Mutations in an antibody Fv directed at GpW

The binder covered a surface of the GpW protein from Desulfoluna spongiiphila where one face of a helix lay beside a pair of strands and their adjoining loops. This patch mixed small hydrophobic side chains and a methionine with charged groups of both signs and accessible backbone. All structures and outcomes described here were computed from a structural model, so they are plausible predictions that have not been verified by measurement.

Target sequence: MAYTQDDLSAVQTAIISLATGKRVVRVMLSSGKTIEYDTAGLKDLKTLRSEIQAELNAAAGKRRFFRTVTSKGL

Starting Fv sequence: VH: EVQLVESGGGLVQPGGSLRLSCEASEITISDNYMNWVRQAPGKGLEWVSIITTRGVTDYADSVKGRFTISRDNSKNTMYLQMNSLRAEDTAVYYCARERGRIGLDFWGQGTLVTVSS VL: QSVLTQPPSVSAAPGQKVTISCSGSSSNVFINGVSWYQQLPGTAPKLLIYDNNKRPSGIPDRFSGSKSGTSATLGITGLQTGDEADYYCGTPDEGSIGEVFGGGTKLTVL

Computed backbone of the complex, before any changes:
């Protein structure tokens, strides 16, 4: 499922809200999916942020093309 | 067609209690984010409370600790238990369905709560 | 909770255009989209615009919405006397469960 920049911003805002005292937050993804998180789920929410960031970087061409490692005939 | 019907409003003295009901048809309460929104006479809309599909609840600061949202899935009905009522709780109370980024797409007609001596 | 600011009233003649603004203070205030509600006298609110600029079925295209940064705008063209109502912006609170409404704008058609 493709993520958007708005999804990243929503997740970042939710992380900040939990860190600043909200008991529960919800993340409303552009896909239509809505997920609730409490403080116990903060690690899962940070994991989601990392997944979204990686996908956005790949879509924007920011991810470096990894060089293929070749054997040199040993 | 989707209908939401509020009931249980009336006149109550300060410090009293009242339970509002919202009965739904054509949608299942437990499959939707359901909200209470109130409107004091001549004033704007004020969000009051939410119950999510997973049963997570939250409240506006002005009612937290006094109001409790709940639902009975066998009756397809949402409730708002209002305790320690104050004059400033006087309002028409609406139930409303929320859909993701669409917002509150179905509203009931409201039920009037008057808190007065 | 976030505060959404609307002008208390606007007016215009039949056939004219009016805009109603809605502003928030946070840079992410509208991250989950803005909605607009019409409340005709003595009735429940009705969803008019969702997700910034989309119309539910049955809403004529003379109602339009836009968002830029922390500001949202409802536009109404071809004003009719039946458009005389209170208009509210609303948005899911950024990063929490709650909802936020603007204070409302009374539209008078003169």
């Amino acid at each position: 499922m493709a993520y958007t920049q708005d999804d990243l911003s929503a997740v970042q805002t939710a992380i900040i809200s939990l860190a600043t005292g909200k008991r529960v937050v919800r993340v409303m993804l552009s896909s239509g999916k809505t997920i609730e998180y409490d403080t116990a789920g903060l690690k899962d929410l940070k994991t989601l942020r990392s997944e979204i960031q990686a996908e956005l970087n790949a879509a924007a061409g920011k991810r470096r093309f990894f060089r293929t490692v070749t054997s040199k005939g040993l | 067609e989707v209908q939401l019907v509020e009931s249980g409003g009336g006149l109550v003295q300060p410090g009293g209690s009242l339970r509002l009901s919202c009965e739904a048809s054509e949608i299942t309460i437990s499959d939707n984010y359901m909200n209470w929104v109130r409107q004091a006479p001549g004033k704007g809309l004020e969000w009051v409370s939410i119950i999510t599909t997973r049963g997570v609840t939250d409240y506006a600061d002005s009612v937290k600790g006094r109001f409790t949202i709940s639902r009975d899935n066998s009756k397809n009905t949402m409730y708002l238990q209002m305790n320690s009522l104050r004059a400033e709780d006087t309002a028409v109370y609406y139930c409303a369905r929320e859909r993701g980024r669409i917002g509150l797409d179905f509203w009931g007609q409201g039920t009037l709560v008057t808190v007065s001596s | 909770q976030s505060v959404l600011t609307q002008p208390p009233s606007v007016s215009a003649a039949p056939g004219q255009k009016v805009t109603i603004s809605c502003s928030g203070s946070s840079s992410n205030v509208f991250i989950n989209g803005v909605s607009w509600y019409q409340q005709l006298p003595g009735t429940a609110p009705k969803l008019l615009i969702y997700d910034n600029n989309k119309r539910p079925s049955g809403i004529p295209d003379r109602f339009s919405g836009s968002k830029s940064g922390t500001s949202a705008t409802l536009g109404i063209t071809g004003l009719q006397t039946g458009d005389e109502a209170d208009y509210y912006c609303g948005t899911p609170d950024e990063g929490s469960i709650g909802e936020v409404f603007g204070g409302g704008t009374k539209l008078t058609v003169l």

Residues are numbered sequentially along each chain, not by an antibody scheme. Binder residues are labelled heavy or light, and all others belong to the target. Each round was compared with the parent, meaning the best design up to that point.

In the starting model, CDR-L1 lay against the target helix and reached Met28, while CDR-L3 stretched from the helix to the strand carrying Val25, Arg26 and Met28. Heavy Glu98 and light Glu99 both formed salt bridges with target Arg26. CDR-H2 covered target Arg23 and Val24, and heavy Tyr33 and heavy Thr52 hydrogen-bonded to target Glu36.

Round 1 evaluated light I31V, G95K and E99Y, and this binder was predicted to bind more weakly than the parent. In the parent, light Ile31 rested on Asp6 and Ala10 of the target helix, light Gly95 made a backbone hydrogen bond to Ser17, and light Glu99 paired with Arg26. The variant could not be placed reliably. A smaller hydrophobic group, a long side chain in place of glycine, or the lost charge could each have contributed.

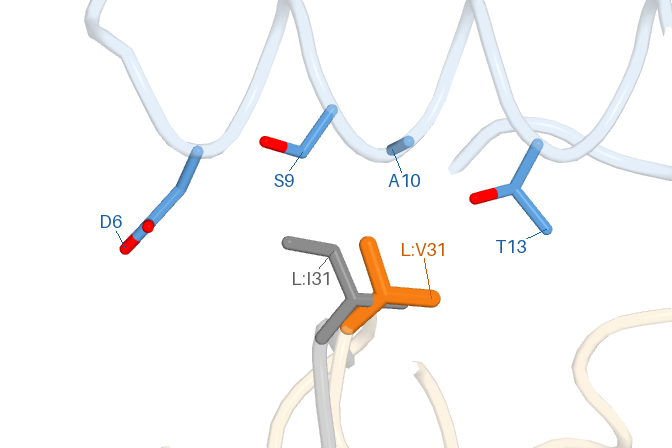
Light I31V beside target Asp6, Ser9, Ala10 and Thr13, with the old side chain in gray, the new one in orange and the target residues in blue. In every panel, a dashed line is a polar contact in that particular model; the text follows the consensus of the predictions, so the two can differ.

Carrying light G98R, the complex in round 2 appeared less stable in the model than the parent's. Light Gly98, in CDR-L3, had only grazed target Arg26, and no dependable pose emerged for the arginine. Adding positive charge near target Lys22 and Arg26 may have been unfavorable in this parent.

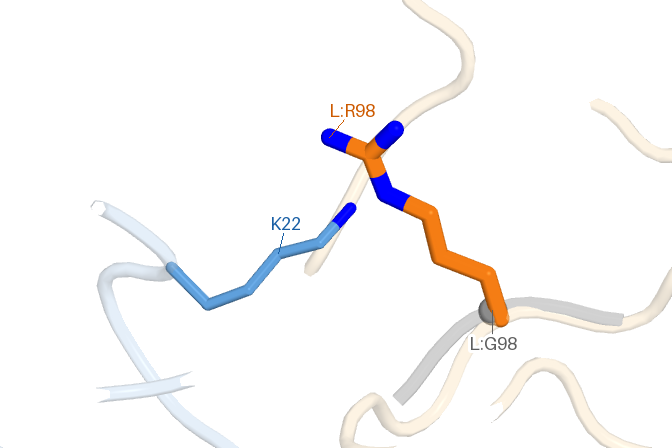
Light G98R near target Lys22, overlaid on the parent's pose.

Once heavy V56T and light N28A and P92L were made in round 3, the binder was expected to grip the target more loosely than the parent did. Heavy Val56 had lain against target Val24, light Asn28 had hydrogen-bonded to Thr13, and light Pro92 had rested on Met28. Alanine cannot make a side-chain hydrogen bond, and replacing proline may have relaxed CDR-L3, but the variant's position was uncertain and the effects could not be separated.

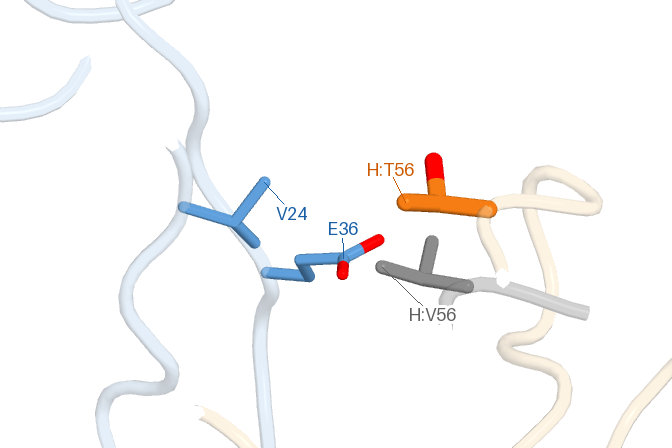
Heavy V56T with target Val24 and Glu36.

Round 4 flagged heavy R54S as probably looser than the parent in predicted binding. This CDR-H2 arginine had made only marginal contact with target Glu36, and the serine variant had no well-defined pose. The contacts explained little, although longer-range attraction to the glutamate may have been lost.

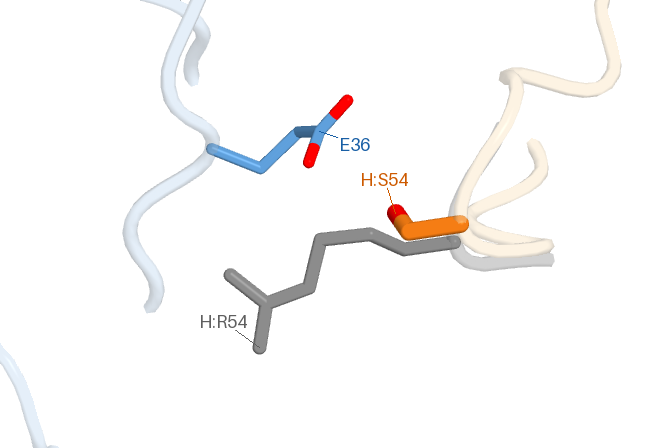
Heavy R54S near target Glu36, overlaid on the parent's pose.

Round 5 evaluated heavy T57W with light N32F and G98R. This binder was predicted to bind far more strongly than the parent, and all three mutations were carried forward. Heavy Trp57 kept the threonine's backbone hydrogen bond to target Arg23 and added packing against that residue. Where light Asn32 had touched only Met28, the phenylalanine reached target Ala10, Val27 and Met28, a hydrophobic patch spanning helix and strand that suited an aromatic ring. Light Arg98 made a backbone hydrogen bond to Arg26, though it lay near the like charge of Lys22.

Elsewhere, heavy Arg101 gained a hydrogen bond to the backbone of target Met28 and light Ser96 paired backbone to backbone with Arg26, while heavy Asp58 lost its salt bridge to Arg23. Since light G98R alone had fared worse, it was either outweighed by the aromatic residues or useful only in their company. No single mutation could be credited.

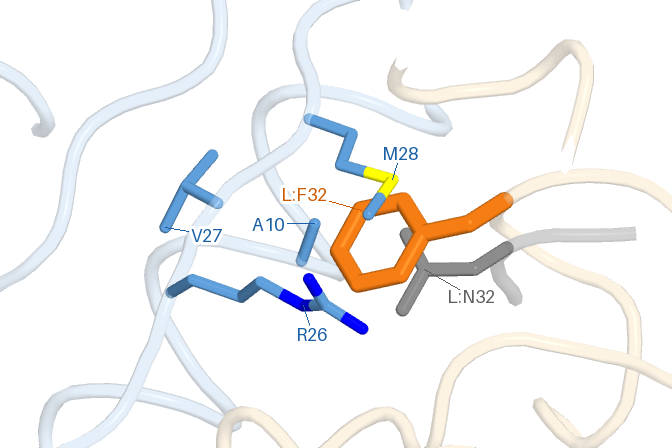
Light N32F with target Ala10, Arg26, Val27 and Met28.

With light P92W and R98W, the modelled complex in round 6 appeared far less stable than that of the new parent. Light Pro92 had sat against target Met28, and light Arg98 had bonded through its backbone to Arg26. The model found no convincing arrangement for the variant. Two bulky rings may have distorted CDR-L3, outweighing any relief from removing the charge near target Lys22.

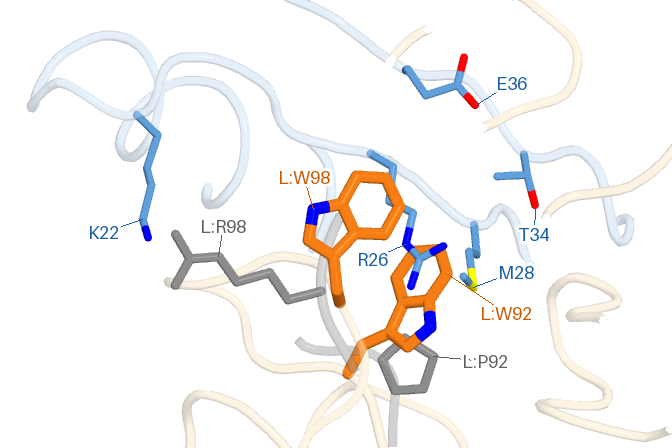
Light P92W and R98W overlaid on the parent's pose, with target Lys22, Arg26, Met28, Thr34 and Glu36.

After light I31L was made in round 7, the binder was expected to hold the target far more loosely than the parent did. Light Ile31 had fitted against Asp6, Ser9 and Ala10 on the target helix, whereas the leucine's contacts could not be established. The two side chains have the same size and similar hydrophobicity, so the result suggested that isoleucine's branching mattered, either to that fit or to the shape of CDR-L1.

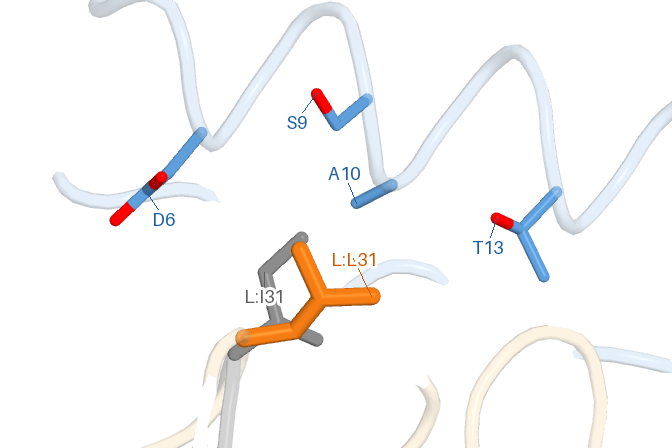
Light I31L overlaid on the parent's pose, beside target Asp6, Ser9, Ala10 and Thr13.

In round 8, light S96W was flagged as probably much looser than the parent in computed binding. Light Ser96 had shared a backbone-to-backbone hydrogen bond with target Arg26, and the variant gave no trustworthy pose. Such a bond needs the main chains to approach closely, which a large indole ring may have prevented.

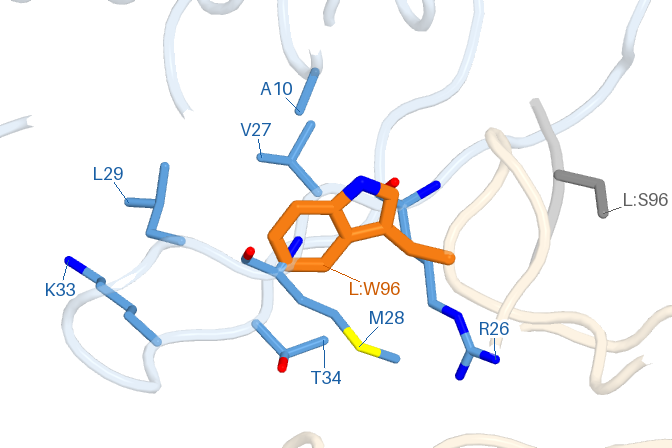
Light S96W overlaid on the parent's pose, with target residues including Ala10, Arg26, Val27 and Met28.

Round 9 evaluated heavy R54M and G100F with light G95S, giving a binder predicted to bind far more weakly than the parent. By this stage heavy Arg54 formed a salt bridge with target Glu36, which methionine could not replace. Heavy Gly100 had skimmed Met28 and Thr34, and light Gly95 had lain lightly against both the helix and the stretch from Lys22 to Val25. The variant's placement was unresolved. Lost charge pairing and crowding at either glycine were both plausible causes.

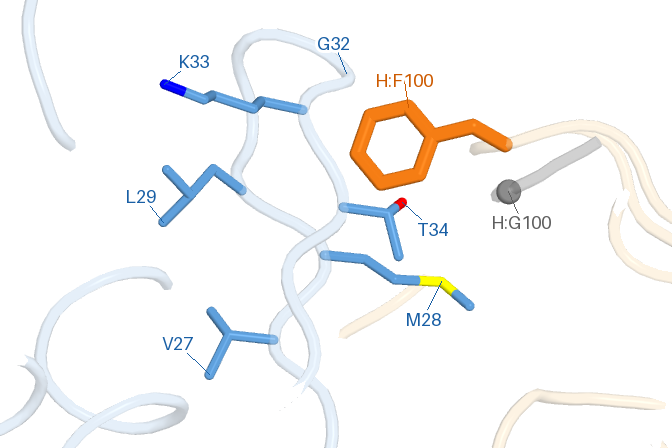
Heavy G100F overlaid on the parent's pose, with target residues including Met28, Leu29, Lys33 and Thr34.

Carrying light E99N, the complex in round 10 appeared more stable in the model, and this design became the parent. The salt bridge from light Glu99 to target Arg26 gave way to a hydrogen bond from asparagine. Heavy Val56 gained packing against Glu36 and light Gly95 regained its backbone bond to Ser17, while heavy Tyr33 lost its packing against Thr34. Because heavy Glu98 already supplied a countercharge for Arg26, a compact neutral partner may have satisfied the arginine without the cost of burying a second acid.

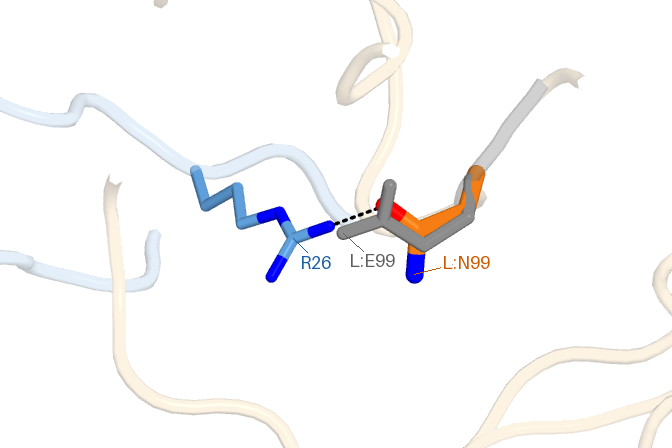
Light E99N with target Arg26.

Once heavy V56S and light E94P were made in round 11, the binder was expected to grip the target more tightly than the parent did, and both were kept. Heavy Val56 had lain against target Val24 and Glu36. Serine stayed against Val24 and hydrogen-bonded to Glu36, a hydroxyl being a natural partner for a carboxylate. Heavy Arg54 also gained packing against Glu36, as heavy Tyr33 lost its packing and hydrogen bond there. Light Pro94 made less contact with Thr13 than the glutamate had, but may have stiffened CDR-L3. The share owed to each mutation was unknown.

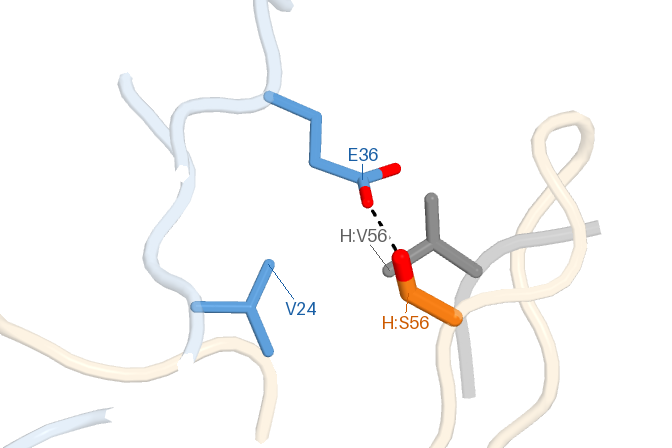
Heavy V56S with target Val24 and Glu36.

Round 12 flagged heavy Y33F as probably indistinguishable from the parent in predicted binding, and it was not adopted. This CDR-H1 tyrosine now only brushed target Arg26, Thr34 and Glu36. Phenylalanine settled against Thr34, and light Asp93 and light Ser96 gained backbone hydrogen bonds to Arg26, with no net benefit. The tyrosine hydroxyl seemed dispensable, perhaps because CDR-H2 already satisfied Glu36.

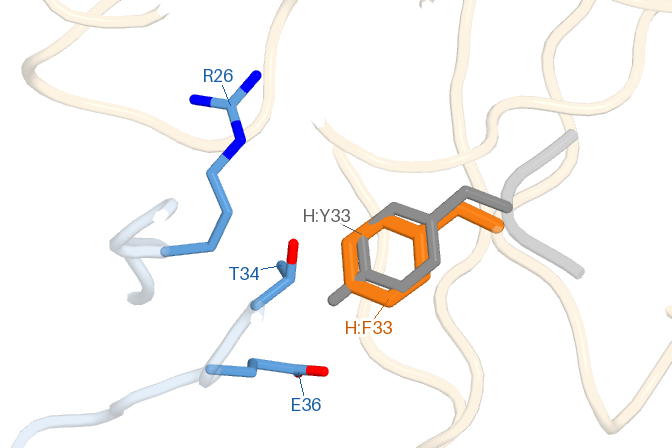
Heavy Y33F with target Arg26, Thr34 and Glu36.

Round 13 evaluated heavy I50P. This binder was predicted to bind about as strongly as the parent, which was retained. Heavy Ile50, in CDR-H2, had scarcely reached target Arg26, and proline made no consistent contact. Light Asp93 and light Ser96 gained backbone hydrogen bonds to Arg26 while light Ile97 and light Asn99 lost their bonds to it, an exchange that may have roughly cancelled out.

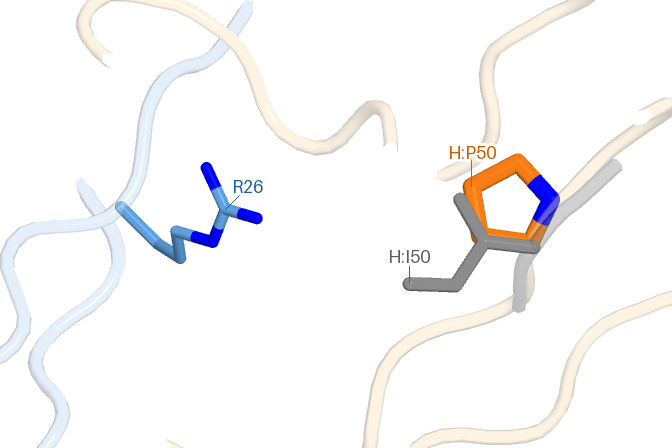
Heavy I50P with target Arg26.

With light S96T, the modelled complex in round 14 appeared about as stable as the parent's, and the serine stayed. Threonine preserved the main-chain hydrogen bond with target Arg26. Together with the tryptophan result, this suggested room for an extra methyl group but not for a large ring.

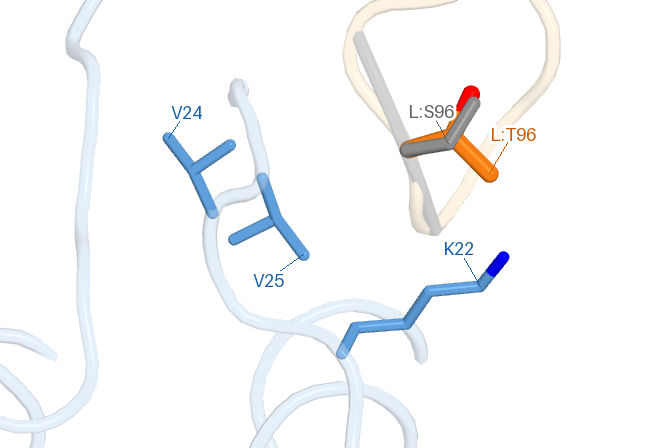
Light S96T with target Lys22, Val24 and Val25.

After heavy I50W and light P92Y and S96Q were made in round 15, the binder was expected to hold the target far more loosely than the parent did. Heavy Trp50 reached target Val24, and light Tyr92 lay against Arg26 as well as the proline's old partner, Met28. Further packing appeared between heavy Tyr33 and Thr34, heavy Arg101 and Ser30, and light Ile97 and Lys22. However, light Gln96 lost the main-chain pairing with Arg26 and merely grazed Lys22. Light Gly95 lost its bond to Ser17, and light Ile97 lost both its backbone bond to Arg26 and its packing against Val24. The mutations together seemed to have dislodged CDR-L3, at a cost the added packing could not repay.

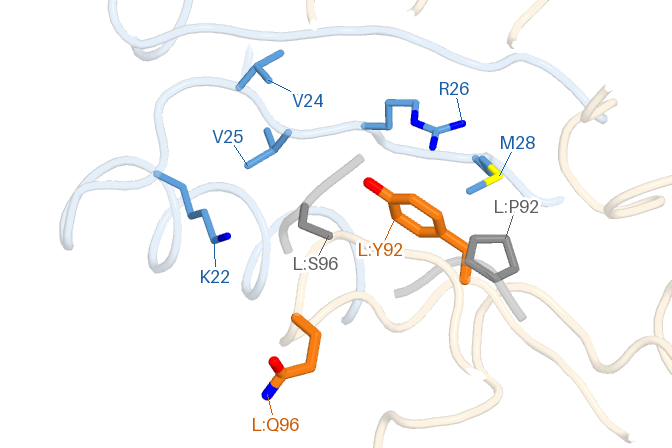
Light P92Y and S96Q with target Lys22, Val24, Val25, Arg26 and Met28.

In round 16, heavy E98F and G100T with light R98L were flagged as probably much looser than the parent in computed binding. The mutations removed the salt bridge from heavy Glu98 to target Arg26, added a branched side chain near Met28 and Thr34, and replaced light Arg98, whose backbone had bonded to Arg26. No reliable pose was obtained. Leaving Arg26 without its acidic partner was a reasonable explanation, but that change was never tested alone.

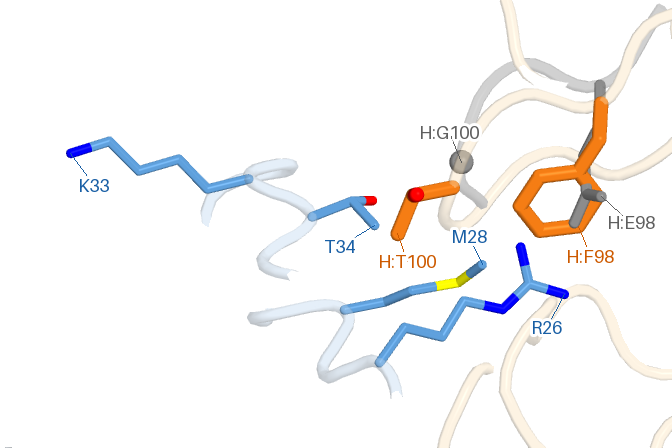
Heavy G100T and E98F overlaid on the parent's pose, with target Arg26, Met28, Lys33 and Thr34.

The best design overall came from round 11 and carried heavy V56S and T57W with light N32F, E94P, G98R and E99N. Its interface was modelled with confidence, and it was predicted to bind far better than the starting Fv.

Final Fv sequence: VH: EVQLVESGGGLVQPGGSLRLSCEASEITISDNYMNWVRQAPGKGLEWVSIITTRGSWDYADSVKGRFTISRDNSKNTMYLQMNSLRAEDTAVYYCARERGRIGLDFWGQGTLVTVSS VL: QSVLTQPPSVSAAPGQKVTISCSGSSSNVFIFGVSWYQQLPGTAPKLLIYDNNKRPSGIPDRFSGSKSGTSATLGITGLQTGDEADYYCGTPDPGSIRNVFGGGTKLTVL

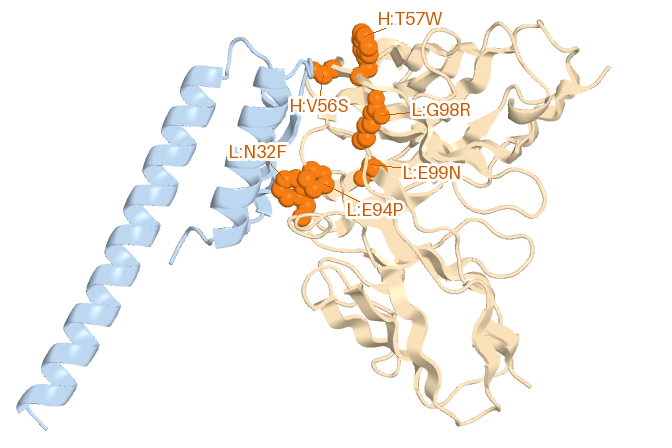
The whole final complex, with the target in pale blue, the binder in pale orange and the side chains that differ from the start as orange spheres.

The predictions favored a binder organized around target Arg26, with backbone hydrogen bonds from light positions 96 to 98, an acid at heavy 98 and a neutral amide at light 99. On the hydrophobic surface they favored isoleucine at light 31 against the helix, and the best design placed an aromatic ring at light 32 over Ala10, Val27 and Met28, a compact proline at light 92 on Met28, and light Ile97 along Val24 to Arg26. In CDR-H2, the favored combination set heavy Trp57 against target Arg23 and surrounded Glu36 with hydrogen-bond donors from heavy Thr52, Arg54 and Ser56. Several of these preferences rested on mutations made together.

Heavy Y33F, heavy I50P and light S96T were tolerated without gain. The predictions disfavored leucine at light 31, tryptophan at light 96 and loss of the arginine at heavy 54, as well as every combination that enlarged light Pro92 or replaced light Gly95, heavy Gly100 or heavy Glu98. Added bulk appeared worthwhile only where it left the backbone of CDR-L3 seated against the target strand.